User: The target is an AsnC family transcriptional regulator from Bacteroidales.

Target sequence: METLDKIDLQILRVLQENARLTTKELAARVSLSSTPVFERLKRLEANGYIKKYMAIVDAEKLHQGFIVFCKVKMTRLNRDIAQDFSRIVQGIPEVTECYNISGSYDYLLKIHAKDMKHYQAFILNVLGTIEHLSSLESVFVMDELKHTYGIHF

Starting nanobody, numbered sequentially along the chain: QVQLQESGGGLVQAGGSLRLSCAASRSTGSILTMNWYRQPPGMQRELVATIRSDDKTYYADSVKGRFTISRDRARNTVYLQMNSLKPEDTGVYYCNALFFNMAAISLERYWGQGTQVTVSS

Predicted structure:
Amino acid sequence: METLDKIDLQILRVLQENARLTTKELAARVSLSSTPVFERLKRLEANGYIKKYMAIVDAEKLHQGFIVFCKVKMTRLNRDIAQDFSRIVQGIPEVTECYNISGSYDYLLKIHAKDMKHYQAFILNVLGTIEHLSSLESVFVMDELKHTYGIHF
Amino acid sequence: QVQLQESGGGLVQAGGSLRLSCAASRSTGSILTMNWYRQPPGMQRELVATIRSDDKTYYADSVKGRFTISRDRARNTVYLQMNSLKPEDTGVYYCNALFFNMAAISLERYWGQGTQVTVSS
Repeated sequence: METLDKIDLQILRVLQENARLTTKELAARVSLSSTPVFERLKRLEANGYIKKYMAIVDAEKLHQGFIVFCKVKMTRLNRDIAQDFSRIVQGIPEVTECYNISGSYDYLLKIHAKDMKHYQAFILNVLGTIEHLSSLESVFVMDELKHTYGIHF
Repeated sequence: QVQLQESGGGLVQAGGSLRLSCAASRSTGSILTMNWYRQPPGMQRELVATIRSDDKTYYADSVKGRFTISRDRARNTVYLQMNSLKPEDTGVYYCNALFFNMAAISLERYWGQGTQVTVSS
């Protein structure tokens, strides 16, 4: 069983708030010197506890703040159809998230678009061409009330 | 709610021809694609032909050059002209349509009841 100690967890918590800290700054936050923090950080990265470092950009300022959740139902679903759907969605840049979900629909997609007109064209010209699609429901985001990055642990 | 009604099936000799029709009831949306599927005896349903709203078409390899899909936009009707029929073409033929609802920006696929096509040797 792989477990992280208290210091490893605190490093991850601090990085979720600010990943631009130097090793020295991070070490101060966890009350260690730089060398043991650097070694722990490299281990956390190497073991995949830290997947990637990324900037979070403001979609509204880039005119990509129109958010829609799409619920998609397939006519039928088997391994080949699911693999094809996943492959197709991986190639669609407007779709930032895709989940296989339970309930009445098979997939939930998060889509960023410029506006309603561009979203409508996207549905008609991109998603509407997907083979085996049975239905698609658009759920428009009226207001973003809470959007936190990172997880609690 | 959209209803699809197929017609034109029947018994035909190998090498013969049939023309299937599928009439769609009117709805508040627009038709994005209309399709013909078939289900051979004891087998799974398979796509035969597609016609898109821009009139682009697709055909399964097994029917290319023998089948032609077309439509009458005024009557909301799609046709499948089936020529040079083979016993392997025997099955229940289903029409379906993918509708776009502009008001909700949603898609919904509807199926017809099916029409039997039997090709004797």

Every structure and binding outcome here is predicted, and none is measured. What do F100R and S106L do in the binder's CDR3?

Model: Phe100 rests against the target's helical Gln120, Ile123 and Leu124, while Ser106 grazes its Leu136 and Glu137. The pair is expected to reduce affinity sharply. No reliable pose emerges, possibly because charged arginine suits that largely hydrophobic patch poorly.

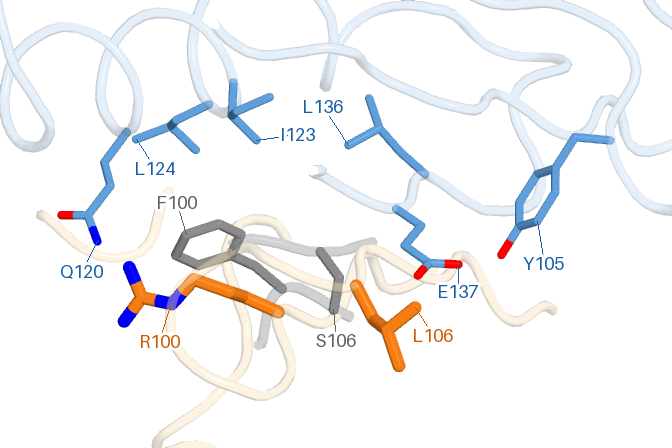
F100R and S106L near target Gln120, Ile123, Leu124 and Leu136, with old side chains gray, new ones orange and target residues blue. Dashes in these pictures mark polar contacts in a single prediction; the text goes by what most predictions agree on, which may be fewer bonds.

User: What about S53R in CDR2 with M102Q in CDR3?

Model: Ser53 has no stable contact, and Met102 brushes target Gln120. These mutations are expected to enhance affinity, making this the working design. Arg53 only skims target Leu124 and Gln102 still brushes Gln120, so the contacts leave the gain unexplained.

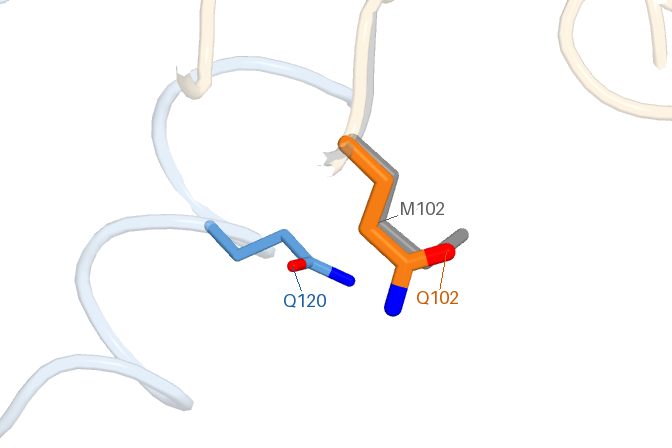
M102Q beside target Gln120.

User: How do A104G and L107Y fare in CDR3?

Model: Ala104 grazes target Ser138 and Phe140. Leu107 nestles against target Ile123, Leu133 and Leu136, pairing backbones with the last. A large loss of affinity is expected, with no dependable pose. Tyrosine may be too bulky here, or glycine may loosen the loop.

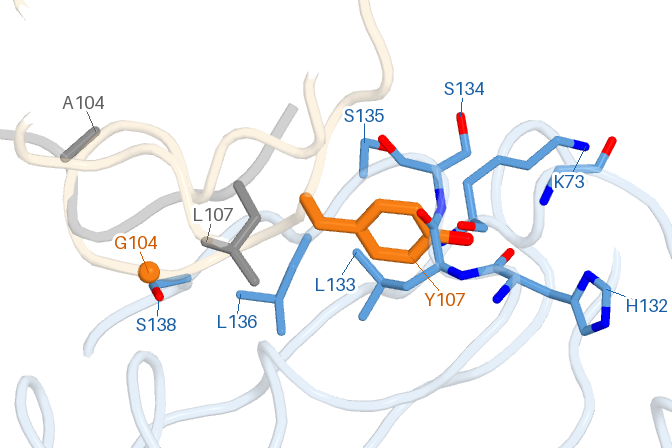
L107Y and A104G laid onto the earlier pose, near target Leu133, Leu136 and Ser138.

User: And I105L with S106Y, in the same loop?

Model: Ile105 contacts target Met116, Tyr119, Gln120, Ile123 and Phe140, and its backbone hydrogen-bonds to Ser138. Binder Ser106 skims target Leu136 and Glu137. This design is expected to reduce affinity greatly. Its pose is uncertain, and either altered branching or the added ring could disturb the fit.

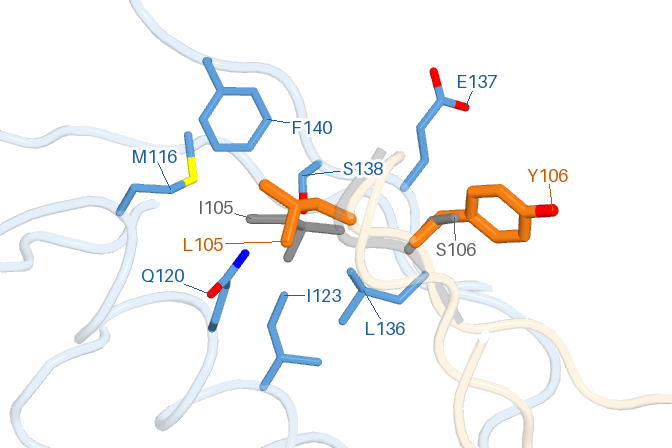
I105L and S106Y near target Met116, Ile123, Glu137 and Phe140.

User: What if I105M comes with I31A in CDR1?

Model: Ile105 occupies that same mostly hydrophobic patch, and Ile31 has no lasting contact. Enhanced affinity is expected, so both join the working design. Met105 keeps all but the Tyr119 contact, and Ala31 stays unengaged. Binder Arg53 now leans on target Leu124 and hydrogen-bonds to Asn125, while binder Gln102 bonds to target Gln120. Flexible methionine may let the loops settle, though Ala31 could contribute.

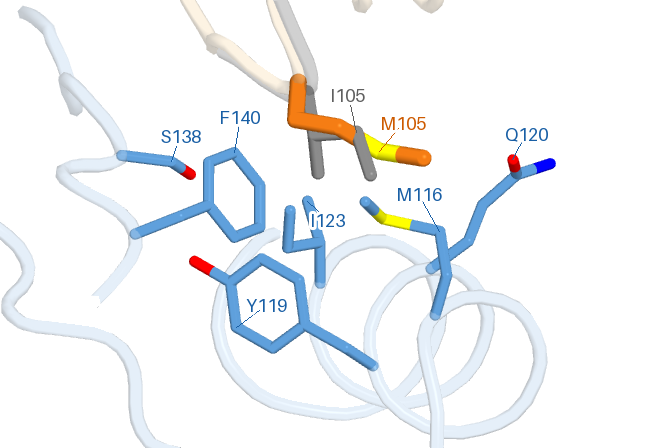
I105M among target Met116, Tyr119, Ile123 and Phe140.

User: What follows from L32K in CDR1 plus L107S?

Model: Leu32 lies against target Leu124, and Leu107 against target Ile123, Leu133 and Leu136. Affinity is expected to fall steeply. There is no trustworthy pose, plausibly because two hydrophobic contacts give way to charged or polar groups.

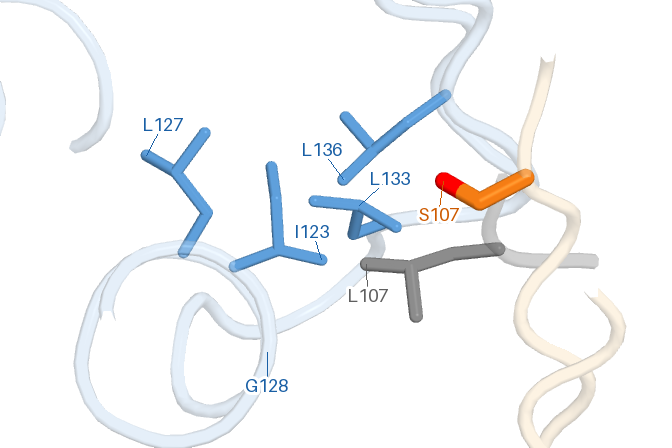
L107S near target Ile123, Leu133 and Leu136.

User: How about L107I with R109Y, also in CDR3?

Model: Leu107 holds those same contacts. Arg109 hydrogen-bonds to the backbone of target Leu133 and lies along Ser134, pairing backbones with it. The mutations are expected to reduce affinity substantially. Ile107 keeps leucine's contacts, but Tyr109 loses both hydrogen bonds, and binder Leu98 leaves target Gly128. The missing bonds are a likely cause.

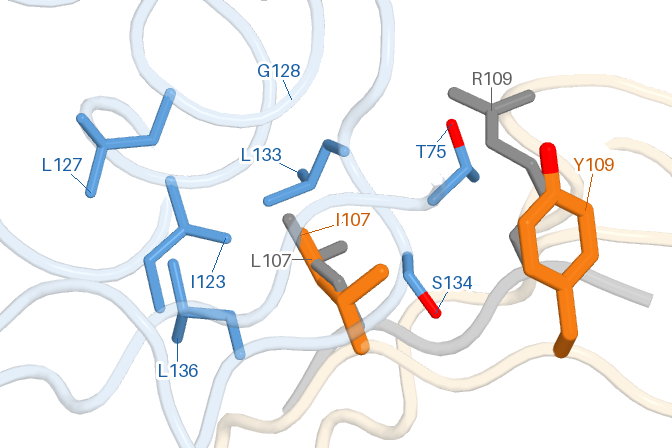
L107I and R109Y near target Ile123, Leu133, Ser134 and Leu136.

User: What do T33D in CDR1 and K56S in CDR2 do?

Model: Thr33 just reaches target Gly128, and Lys56 has no steady partner. Together they are expected to enhance affinity, and the working design takes both. Neither new residue holds a contact, and binder Leu98 eases away from Gly128, so the contacts don't explain the improvement.

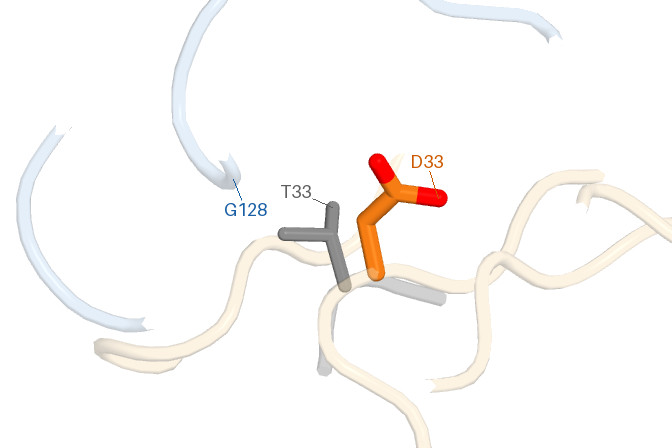
T33D near target Gly128.

User: And R52Q in CDR2 with R109A?

Model: Arg52 forms a salt bridge with target Glu131, and Arg109 bonds to target Leu133 and Ser134. Much lower affinity is expected. The bridge and the Leu133 bond vanish, although Ala109 keeps the Ser134 pairing and binder Leu98 gains contact with Leu133. Either arginine could account for the drop.

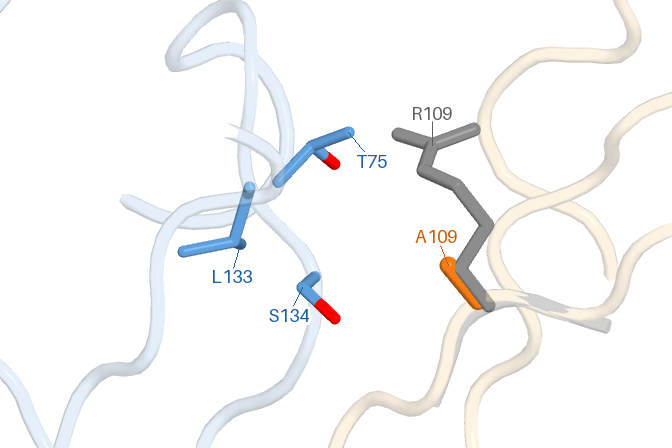
R109A near target Thr75, Leu133 and Ser134.

User: What happens with L98I and M105F in CDR3?

Model: Leu98 skims target Gly128, Leu133 and Ser134, while Met105 fits against target Met116, Gln120, Ile123 and Phe140. This pair is expected to reduce affinity markedly. Ile98 settles against Leu133 and Phe105 adds target Tyr119, but the Arg53 and Gln102 bonds to target Asn125 and Gln120 disappear. The rigid ring may displace neighboring loops, though its effect isn't isolated.

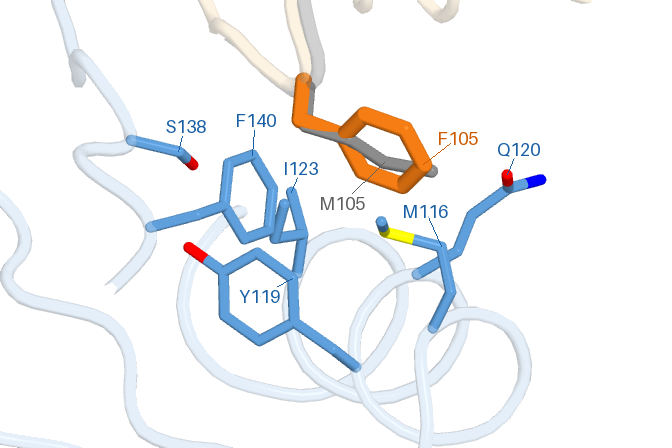
M105F among target Met116, Tyr119, Ile123 and Phe140.

User: How does R53M with L107V compare?

Model: Arg53 hydrogen-bonds to target Asn125 and the Leu124 backbone, and Leu107 spans target Ile123, Leu133 and Leu136. Affinity is expected to decline. Met53 merely brushes Leu124, Val107 retains only Leu136, and binder Leu32 loses target Gly128. Methionine cannot replace arginine's bonds, and valine is probably too short.

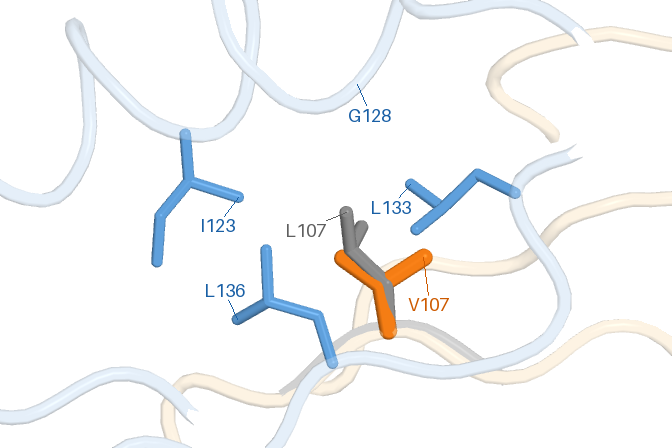
L107V near target Ile123, Leu133 and Leu136.

User: What about L32T with R53H?

Model: Leu32 covers target Leu124 and Gly128, and Arg53 bonds to target Leu124 and Asn125. The design is expected to reduce affinity. Thr32 keeps only Leu124 and His53 disengages, although binder Leu98 meets target Leu133. Both replacements may lack reach.

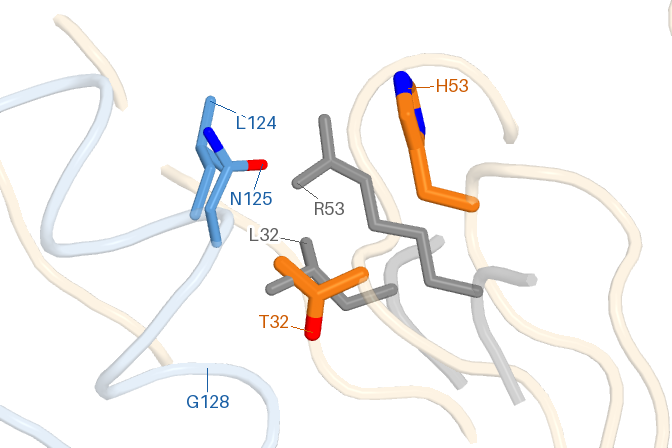
L32T and R53H near target Leu124, Asn125 and Gly128.

User: And F100V with R109Q?

Model: Phe100 covers target Gln120, Ile123 and Leu124, while Arg109 bonds to target Leu133 and Ser134. A steep reduction in affinity is expected, and the pose is unresolved. Valine may cover too little of the helix, and glutamine lacks arginine's length and charge.

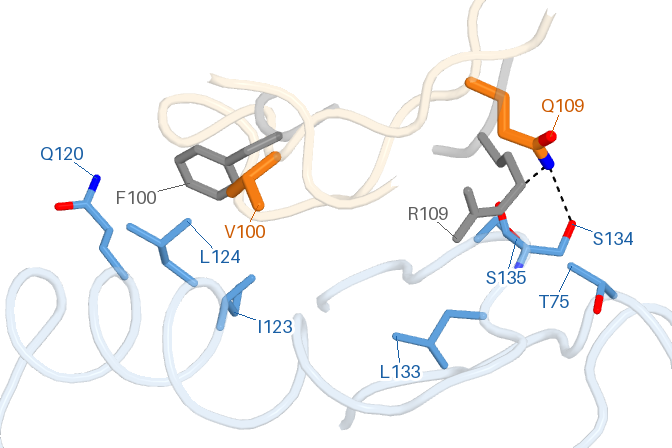
F100V and R109Q near target Ile123, Leu124, Leu133 and Ser134.

User: What comes of M105H and R109S?

Model: Met105 touches target Met116, Gln120, Ile123 and Phe140, and Arg109 holds target Leu133 and Ser134. These mutations are expected to reduce affinity greatly. His105 loses Gln120 and Ile123, while Ser109 trades the Leu133 bond for extra bonds to Ser134. Binder Leu98 gains Leu133, but Arg53 and Gln102 release target Asn125 and Gln120. Histidine may be too polar here, and serine too short.

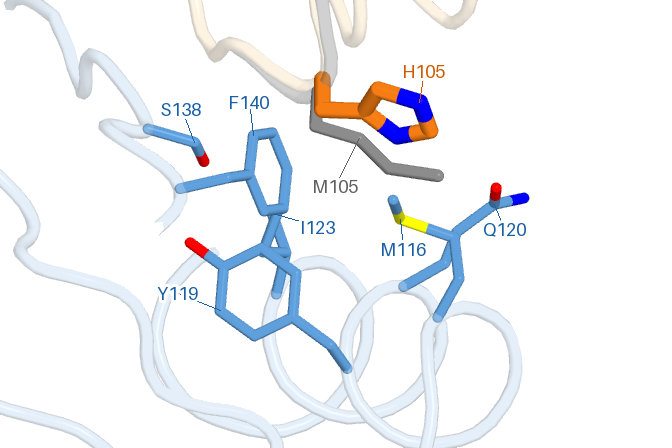
M105H among target Met116, Gln120, Ile123 and Phe140.

User: What if L32T is paired with A104G?

Model: Leu32 sits on target Leu124 and Gly128, and Ala104 grazes target Ser138. Reduced affinity is expected. Thr32 keeps both contacts and adds a bond to the Gly128 backbone, Gly104 skims target Ser138 and Phe140, and binder Leu98 gains target Leu133. These contacts don't account for the loss.

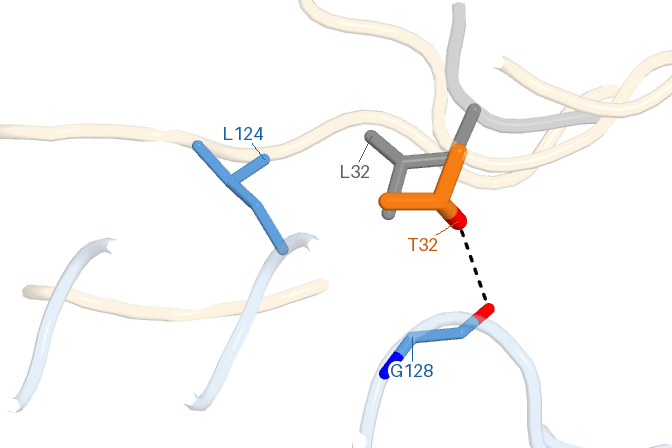
L32T beside target Leu124 and Gly128.

User: How do Q102E and R109K fare?

Model: Gln102 touches and hydrogen-bonds to target Gln120, and Arg109 bonds to target Leu133 and Ser134. The pair is expected to reduce affinity. Lys109 preserves arginine's contacts, while Glu102 stays against Gln120 without the bond, suggesting that glutamine's ability to donate one matters.

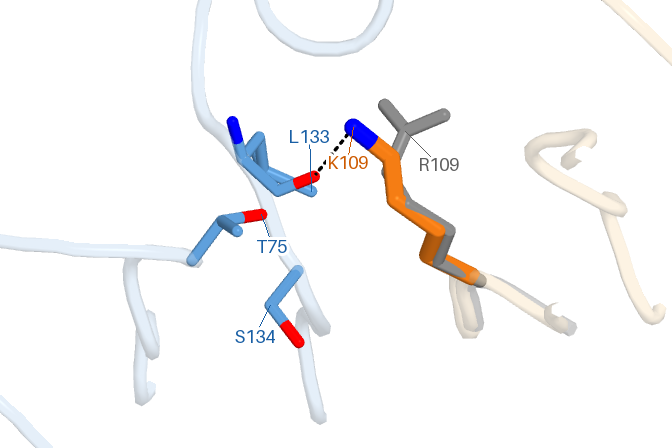
R109K near target Thr75, Leu133 and Ser134.

User: What about L32Y with S106P?

Model: Leu32 rests on target Leu124 and Gly128, and Ser106 brushes target Leu136 and Glu137. Affinity is expected to drop sharply, with no credible pose. Tyrosine may crowd the helix, or proline may distort the backbone running along the target's strand.

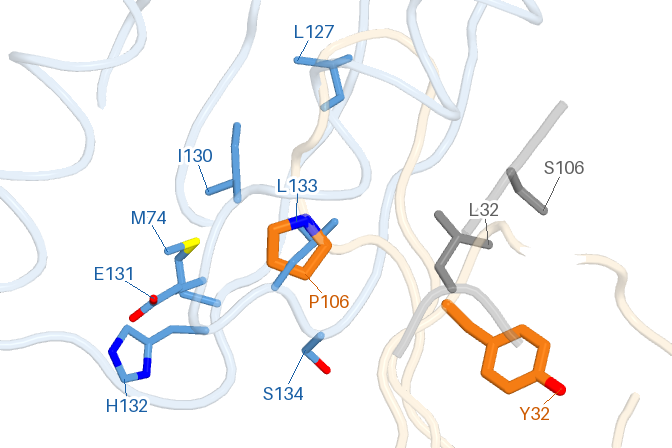
L32Y and S106P laid onto the earlier pose, near target Leu127, Glu131 and Leu133.

User: Which design is best overall, and what does this target want?

Model: The working design carrying I31A, T33D, S53R, K56S, M102Q and I105M is best. Its interface is confidently modelled, and its expected affinity is far above the start's.

Its sequence: QVQLQESGGGLVQAGGSLRLSCAASRSTGSALDMNWYRQPPGMQRELVATIRRDDSTYYADSVKGRFTISRDRARNTVYLQMNSLKPEDTGVYYCNALFFNQAAMSLERYWGQGTQVTVSS

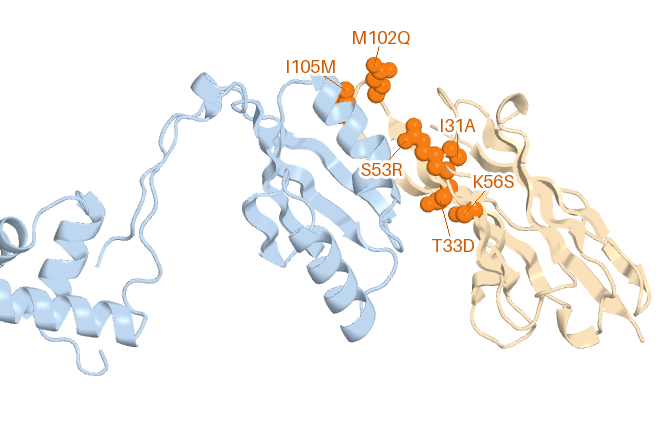
The whole final complex, with the target pale blue, the binder pale orange and side chains that differ from the start as orange spheres.

The predictions favor a hydrophobic core. Binder Leu32 and aromatic Phe100 cover the helix around target Leu124, flexible Met105 fits against target Met116, Ile123 and Phe140, and Leu107 spans target Ile123, Leu133 and Leu136. The CDR3 backbone at 105, 107 and 109 hydrogen-bonds along the target's strand at Ser138, Leu136 and Ser134.

Around that core, they favor long polar side chains: Arg52 for target Glu131, Arg53 for target Asn125 and the Leu124 backbone, neutral Gln102 for target Gln120, and Arg109 for the target's Leu133 backbone.

They disfavor designs that shrink the core residues or make them polar, put rings at 32, 105 or 107, replace Ser106 with something bulky or with proline, or give up those arginines. Since every mutation comes paired with another, each single-position preference remains an inference.